A nanobody against methylated-DNA--[protein]-cysteine S-methyltransferase

An arginine, set in a loop among acidic and uncharged neighbors, marked the binding site on methylated-DNA--[protein]-cysteine S-methyltransferase, a DNA repair protein. All structures and binding effects described here, however believable, were computed and not measured.

Target sequence: MSDVPEGTPFQMAVWAELLRIPRGEVRTYTQIAAAIGRPNATRAVANACGANPDAPRVPCHRVVRSDGGLGGYSGPGGIATKRRMLREEGADID

Starting nanobody: QVQLVESGGGLVQAEGSLRLSCLVSGDTFALAILGWYRQAPGKQREFVARIYPGGSTRYADSVRGRFTISKDNSKKTLYLQMGSLQPEDTAVYYCRLTFTRTYWGQGTQVTVSS

Predicted starting complex, target first:
Amino acid sequence: MSDVPEGTPFQMAVWAELLRIPRGEVRTYTQIAAAIGRPNATRAVANACGANPDAPRVPCHRVVRSDGGLGGYSGPGGIATKRRMLREEGADID
Amino acid sequence: QVQLVESGGGLVQAEGSLRLSCLVSGDTFALAILGWYRQAPGKQREFVARIYPGGSTRYADSVRGRFTISKDNSKKTLYLQMGSLQPEDTAVYYCRLTFTRTYWGQGTQVTVSS
């Protein structure tokens, strides 16, 4: 039932890993890259997050930069929406 | 495989200071998101402070200006320097490590007497 959206094998690996992030938690793009066995692919992970076709069910808003900065959000409202969603989830990003 | 061991808790008078330490086993320390949480009797566990791999920090409003989070990657140790302690800071303090999974320490008791 937790279906990973169709995409390239790399995209699907990223999106599957995003689905494992619990509500109220965040991960860094570098952590996602390491988790999928591609530790040198941080930028590609960020691109896959941006290509997510099923936000927020696939929770790309739960991924941040290694300095805690939100990076980007491709959904409506951009970073402001990402910040609001994380606050509503109790992620304590601020 | 990842273990977190807190130390440094104890009994302290109001306005006093304590430094908590969290020693982390394993190789994920440098890339992990690290933090301190606390739980007072009858309350939910609450966020205290976080430090990101890049070194930037975040604090709960209730501790901002009084507490400082830091880390030493070579010692794999997370710290919380707590100053100007008040009775309201009495709680069990937990260190937290997040990498691909989230790990918690067993907690250390901090008791601030008036």

Residues are numbered sequentially along each chain, not by an antibody scheme. The arginine, target R27, lay against the binder's CDR3, near target E25 and a helix bearing Q31, A34 and A35. CDR1 also reached Q31. CDR2 faced the target loop from V64 to G68 and, with the framework, the target's last residues, D92 to D94. Every substitution below was made in the binder.

Design 1. CDR3 received T to E at position 98 and T to S at position 100. T98 had rested on target R27, its backbone bonded to Q31, and T100 had touched A35. Predicted affinity for the target worsened relative to the starting design. E98 formed a salt bridge with R27 but also approached the like-charged E25, while S100 lost A35. Repulsion, lost packing or both may have outweighed the new ion pair.

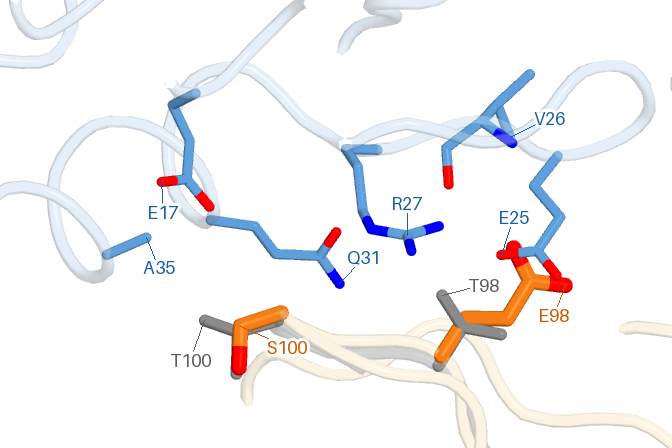
T to E at position 98 and T to S at position 100 near target E25, R27, Q31 and A35, with old side chains gray, new ones orange and target residues blue. Dashes in these pictures mark polar contacts in a single prediction; the text follows the consensus of the predictions, so the two can differ.

Design 2. Y to N at position 52 in CDR2 was paired with T to W at position 98. Y52 had lain against target D67 and G68, and T98 against R27. As for binding, the nanobody was predicted to end up far worse. No reliable pose emerged, so neither the loss of one aromatic ring nor the arrival of another could be singled out.

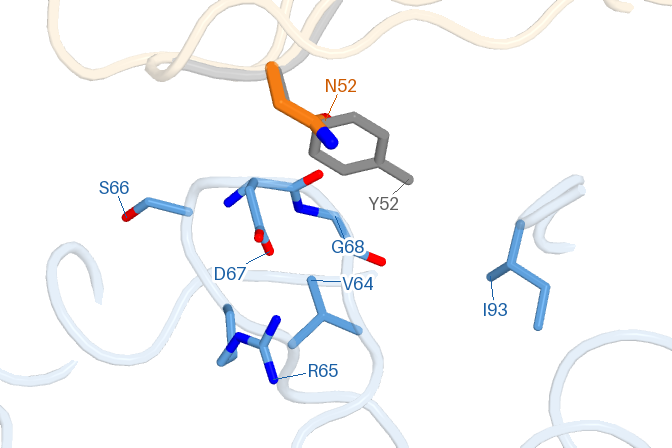
Y to N at position 52, overlaid on the earlier design's pose, near target S66, D67 and G68.

Design 3. The same tyrosine, covering target D67 and G68, was changed alone: Y to R at position 52. When this was introduced, the modelled complex was far weaker, and its geometry was again uncertain. Arginine might have paired with D67, but this loop apparently preferred a flat ring to a flexible, charged chain.

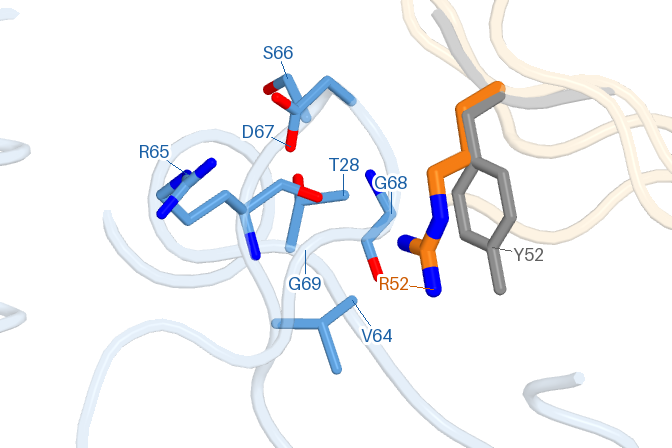
Y to R at position 52, overlaid on the earlier design's pose, near target R65, D67 and G68.

Design 4. CDR1 received L to F at position 31, where leucine had hydrogen-bonded to target Q31 through its backbone. With this substitution, predicted affinity fell. The bond survived, but the ring found no partner. Binder Y37 and R58 gained hydrogen bonds to target D92 and D67, while P53 and G54 lost hold of S66, suggesting an unfavorable shift of the binder.

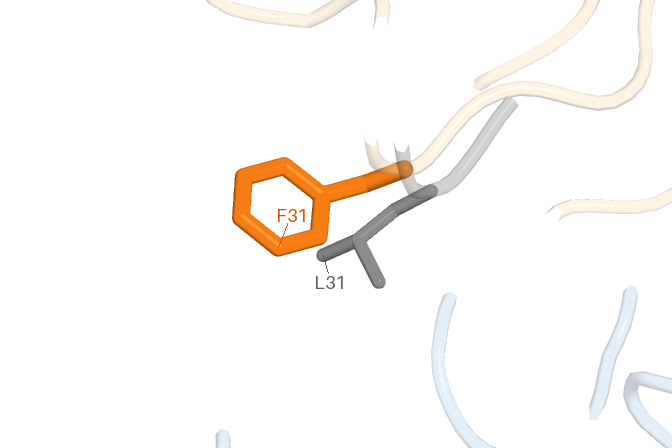
L to F at position 31, with no target residue near enough to be drawn.

Design 5. The substitution was G to S at position 54 in CDR2, where glycine had shared a main-chain hydrogen bond with target S66. Predicted affinity improved, and this became the best design so far. Serine kept that bond, added another to the S66 backbone and touched D67. Binder Y37 bonded to target D92, while S56 traded its bond to D67 for simple contact. A small hydroxyl probably suited the loop's exposed backbone.

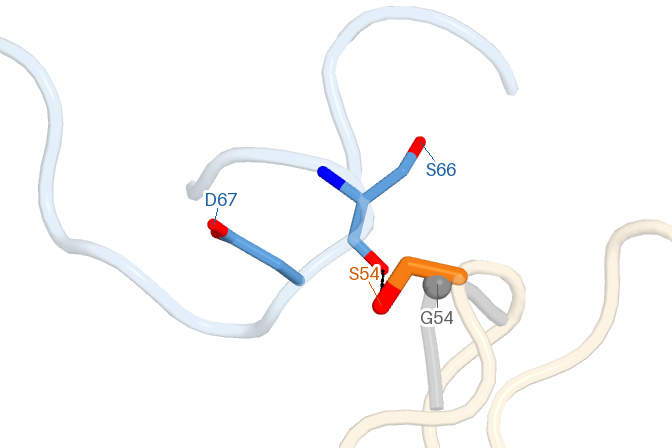
G to S at position 54 beside target S66 and D67.

Design 6. With S54 retained, CDR2 received R to M at position 50 and Y to W at position 52. R50 had made a salt bridge and hydrogen bond with target D92, and Y52 had covered D67 and G68. The binder ended up binding better in the prediction, and both substitutions were carried forward. M50 merely touched D92, but W52 extended the tyrosine's reach to V26, V64 and I93, and binder I33 also met V26. Burial of these nonpolar side chains plausibly repaid the lost salt bridge, although neither substitution was tested alone.

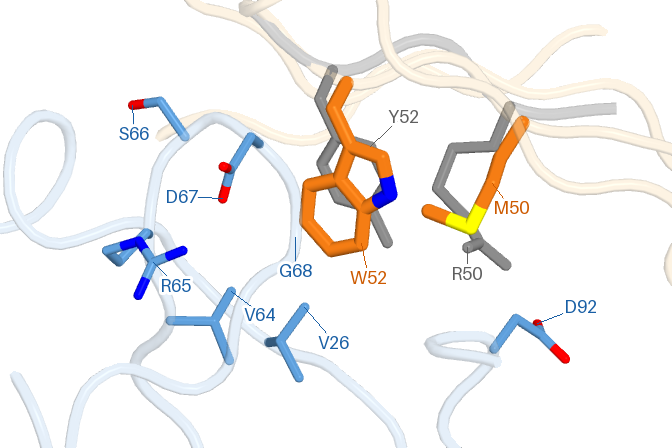
Y to W at position 52 and R to M at position 50 among target V26, V64, D67, G68 and D92.

Design 7. Next came R to N at position 58, at the end of CDR2, where arginine had leaned on target D94. When this was introduced, the modelled complex was about as tight as the best design so far, so R58 stayed. Asparagine kept the D94 contact and bonded to the backbone of I93. A positive charge seemed unnecessary here, despite the acidic partner.

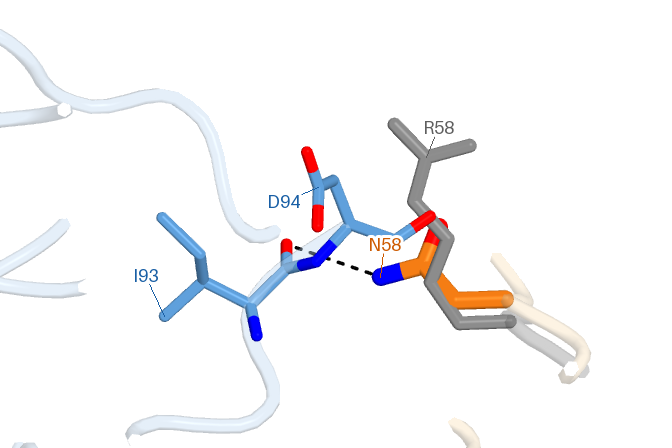
R to N at position 58 beside target I93 and D94.

Design 8. CDR2 received S to Y at position 56 and R to Y at position 58. S56 had only grazed target D67, and R58 had touched D94. Through these substitutions, predicted affinity fell sharply, and the binder could not be placed with confidence. Either ring, or both, may have been too bulky for this polar edge.

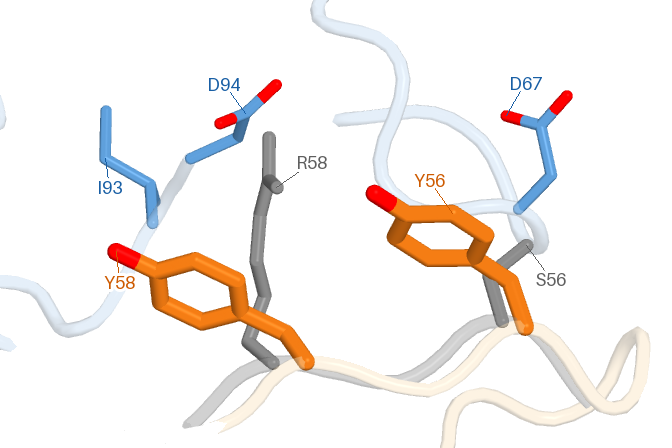
S to Y at position 56 and R to Y at position 58 near target D67, I93 and D94.

Design 9. The substitution was T to W at position 100 in CDR3, where threonine had rested on target A35. Predicted affinity worsened. Tryptophan still touched A35, and its backbone bonded to R27, but neighboring binder F99 lost A34. The large ring probably disturbed the fit of CDR3 against the helix.

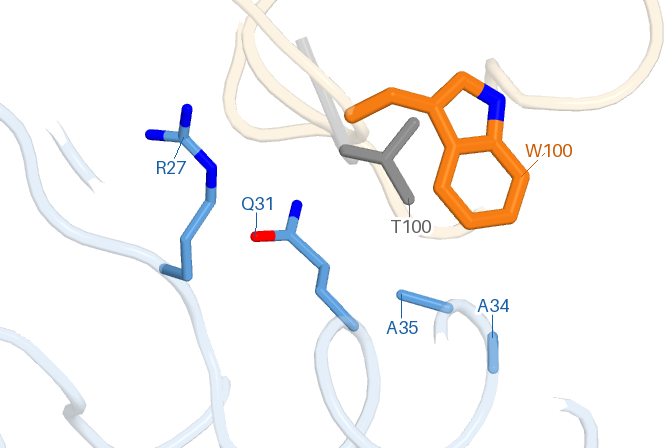
T to W at position 100 near target R27, Q31, A34 and A35.

Design 10. CDR1 received I to H at position 33, where isoleucine had sat against target V26 and T28. As for predicted binding, the nanobody did about as well as before, and I33 remained. Histidine kept V26 and hydrogen-bonded to Q31, but left T28. Binder L31 also lost target T30, and S54 lost its added bond to S66, so gains and losses seemingly cancelled.

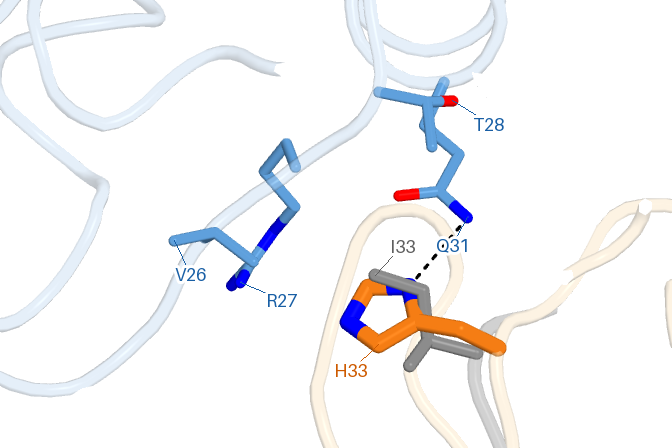
I to H at position 33 among target V26, T28 and Q31.

Design 11. L to G at position 31 accompanied S to M at position 56. L31 had touched target T30 and bonded through its backbone to Q31, while S56 had scarcely reached D67. When both were introduced, the modelled complex was essentially no different in strength, and neither was kept. G31 preserved the backbone bond and M56 lay on D67, while binder I33 lost target V26. The leucine side chain appeared dispensable, unless methionine compensated.

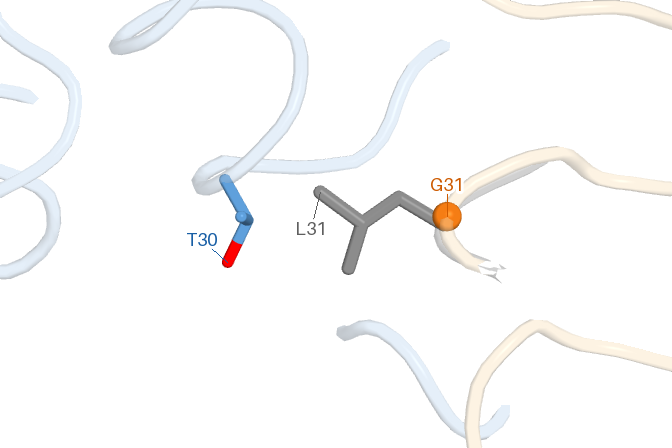
L to G at position 31 beside target T30.

Design 12. The arginine resting on target D94 was replaced again, with R to H at position 58. Through this substitution, predicted affinity fell. Histidine touched I93 and D94 and bonded to the D94 backbone, so the contacts did not explain the decline. Taken with the tolerated asparagine and the double tyrosine design, it hinted that rings fitted poorly here.

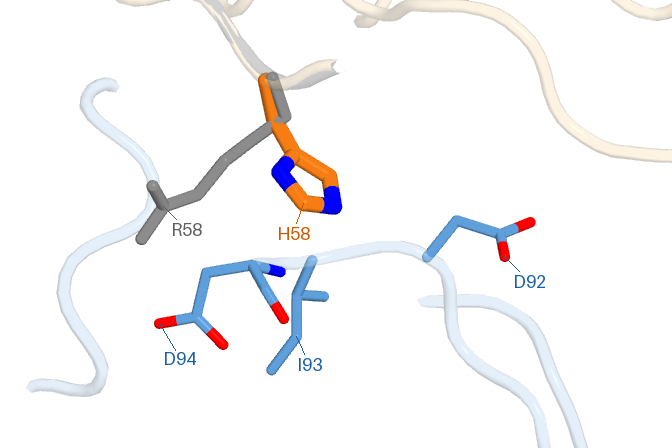
R to H at position 58 near target D92, I93 and D94.

Design 13. A charge in CDR3 was reversed by R to E at position 101, where arginine had just brushed target R27. Predicted affinity was maintained, and the substitution was not adopted. Glutamate formed a salt bridge with target R20, outside the main site. Exposed ion pairs often contribute little because water competes for both partners, and that may have applied here.

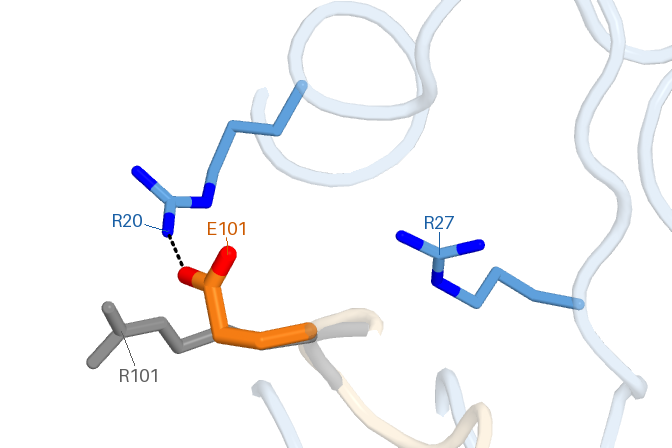
R to E at position 101 near target R20 and R27.

Design 14. CDR3 received T to V at position 98, where threonine had rested on target R27 and bonded through its backbone to Q31. The binder was predicted to end up binding about equally well, and T98 stayed. Valine, similar in shape, kept both interactions, although binder M50 and F99 lost target D92 and A34. Compact shape probably mattered more than the hydroxyl.

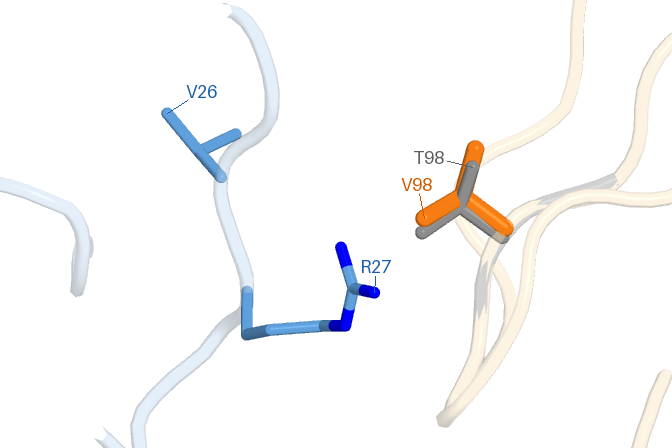
T to V at position 98 beside target V26 and R27.

Design 15. CDR2 received P to D at position 53, where proline had touched target S66. When this was introduced, the modelled complex was tighter, giving a new best design so far. Aspartate nestled against T28 and S66 and hydrogen-bonded to both. Binder W52 gained those same partners and I33 moved from target V26 to Q31, while L31 lost T30. A carboxylate accepting bonds from neighboring hydroxyls, which proline could not do, was the likely benefit.

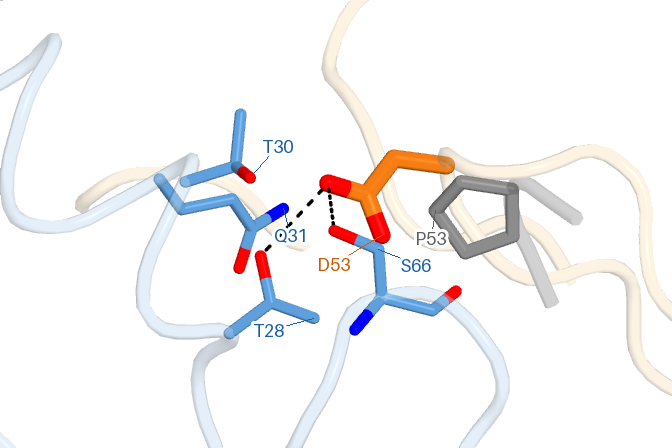
P to D at position 53 among target T28, T30, Q31 and S66.

Design 16. D to S at position 53 was combined with T to S at position 100. D53 had bridged target T28 and S66, while T100 had touched A35 and bonded through its backbone to R27. With these substitutions, predicted affinity fell steeply. S53 hardly reached S66, and binder W52 and S54 lost packing there too. S100 kept the backbone bond but lost A35. Both serines were probably too short, though their effects could not be separated.

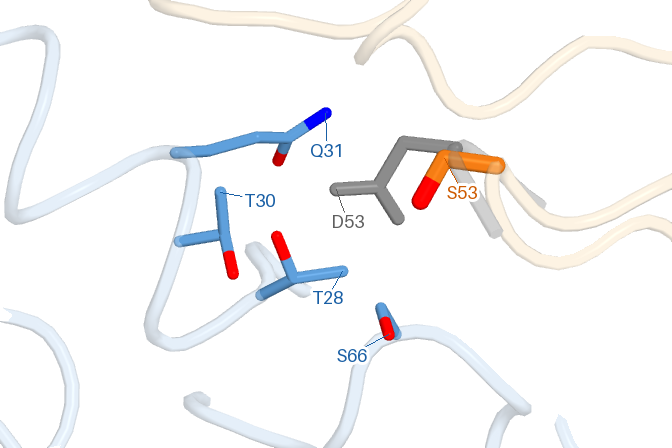
D to S at position 53 near target T28, T30, Q31 and S66.

Design 17. CDR1 received L to S at position 31 and A to L at position 32. L31 had bonded through its backbone to target Q31, which A32 had only skimmed. Predicted affinity worsened greatly. S31 kept the bond and touched T30, and L32 added almost nothing, but binder D53 lost its bonds to target T28 and S66. The altered CDR1 may have displaced CDR2, with neither substitution identifiable as the cause.

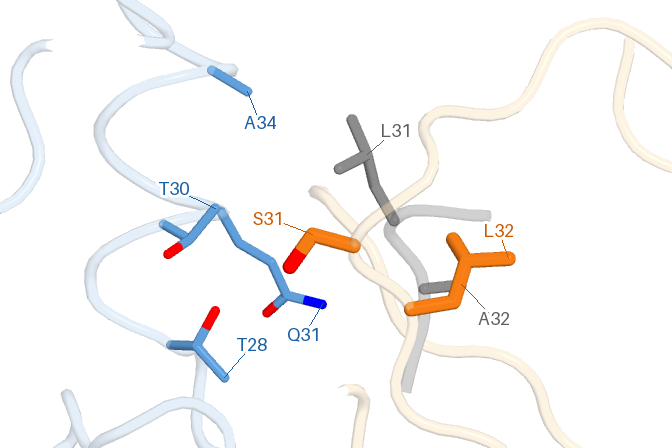
L to S at position 31 and A to L at position 32 near target T28, T30, Q31 and A34.

Design 18. The substitution was R to P at position 101, where arginine had made only glancing contact with target R27. The binder ended up binding far worse in the prediction. Proline likewise just grazed R27, but binder T100 lost its backbone bond to that residue, a loss accompanied by a new salt bridge between binder R96 and target D92. Since glutamate had been tolerated, proline's constraint on the CDR3 backbone was the likelier cause than lost charge.

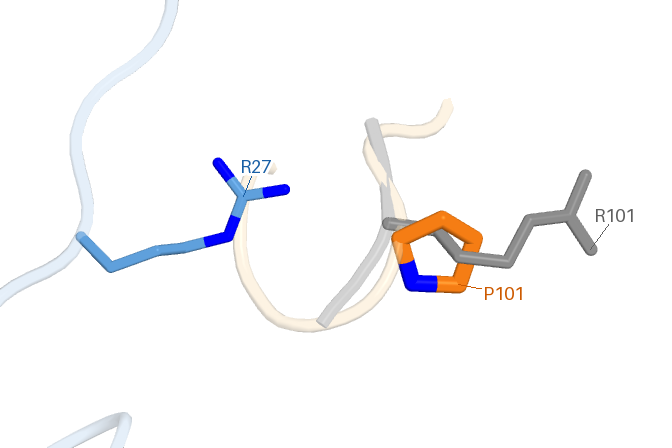
R to P at position 101 beside target R27.

Design 19. CDR3 received F to H at position 99. Phenylalanine had lain on target Q31 and A34, with its backbone bonded to R27. When histidine was introduced, the modelled complex was weaker. The backbone bond persisted, but the packing against the helix vanished. The smaller, more polar ring apparently covered this surface less well.

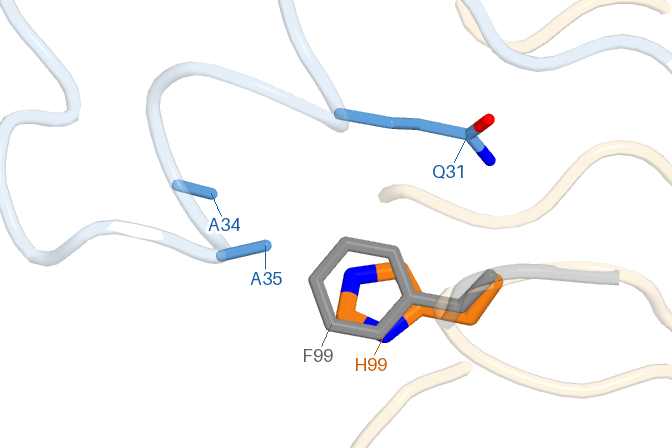
F to H at position 99 near target Q31, A34 and A35.

Design 15 was the best overall, with far better predicted binding than the start and a confidently modelled interface. It carried R to M at position 50, Y to W at position 52, P to D at position 53 and G to S at position 54, all in CDR2.

Final nanobody: QVQLVESGGGLVQAEGSLRLSCLVSGDTFALAILGWYRQAPGKQREFVAMIWDSGSTRYADSVRGRFTISKDNSKKTLYLQMGSLQPEDTAVYYCRLTFTRTYWGQGTQVTVSS

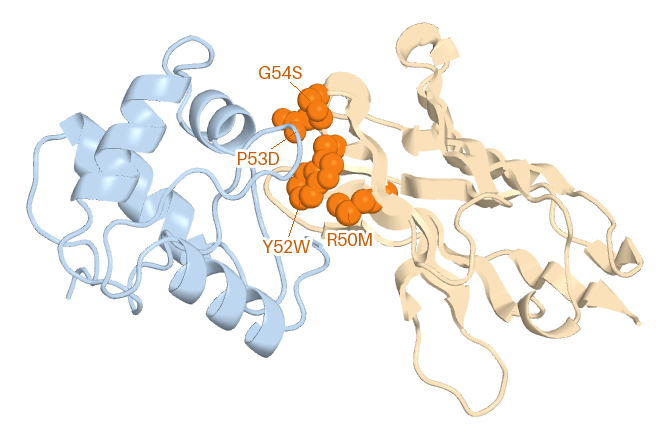
The whole final complex, with the target pale blue, the binder pale orange and side chains that differ from the start as orange spheres.

The predictions favored a CDR2 fitted closely to the target loop around S66. That meant a large aromatic at binder position 52, reaching target V26, V64 and I93 and tested with methionine at 50, an aspartate at 53 bridging T28 and S66, and a small hydroxyl at 54 for the loop's backbone. In CDR3 they favored a compact, branched residue at 98 against target R27, phenylalanine at 99 on Q31 and A34, and threonine at 100 on A35, with backbone bonds to R27 and Q31 intact. Framework Y37 and F47 completed the interface at target D92.

The predictions disfavored arginine at binder position 52, rings at 31, 58 and 100, histidine at 99, proline at 101 and CDR1 changes that unseated D53. New salt bridges brought no predicted gain on their own, and designs fared best when close packing and short polar side chains held the target's S66 loop.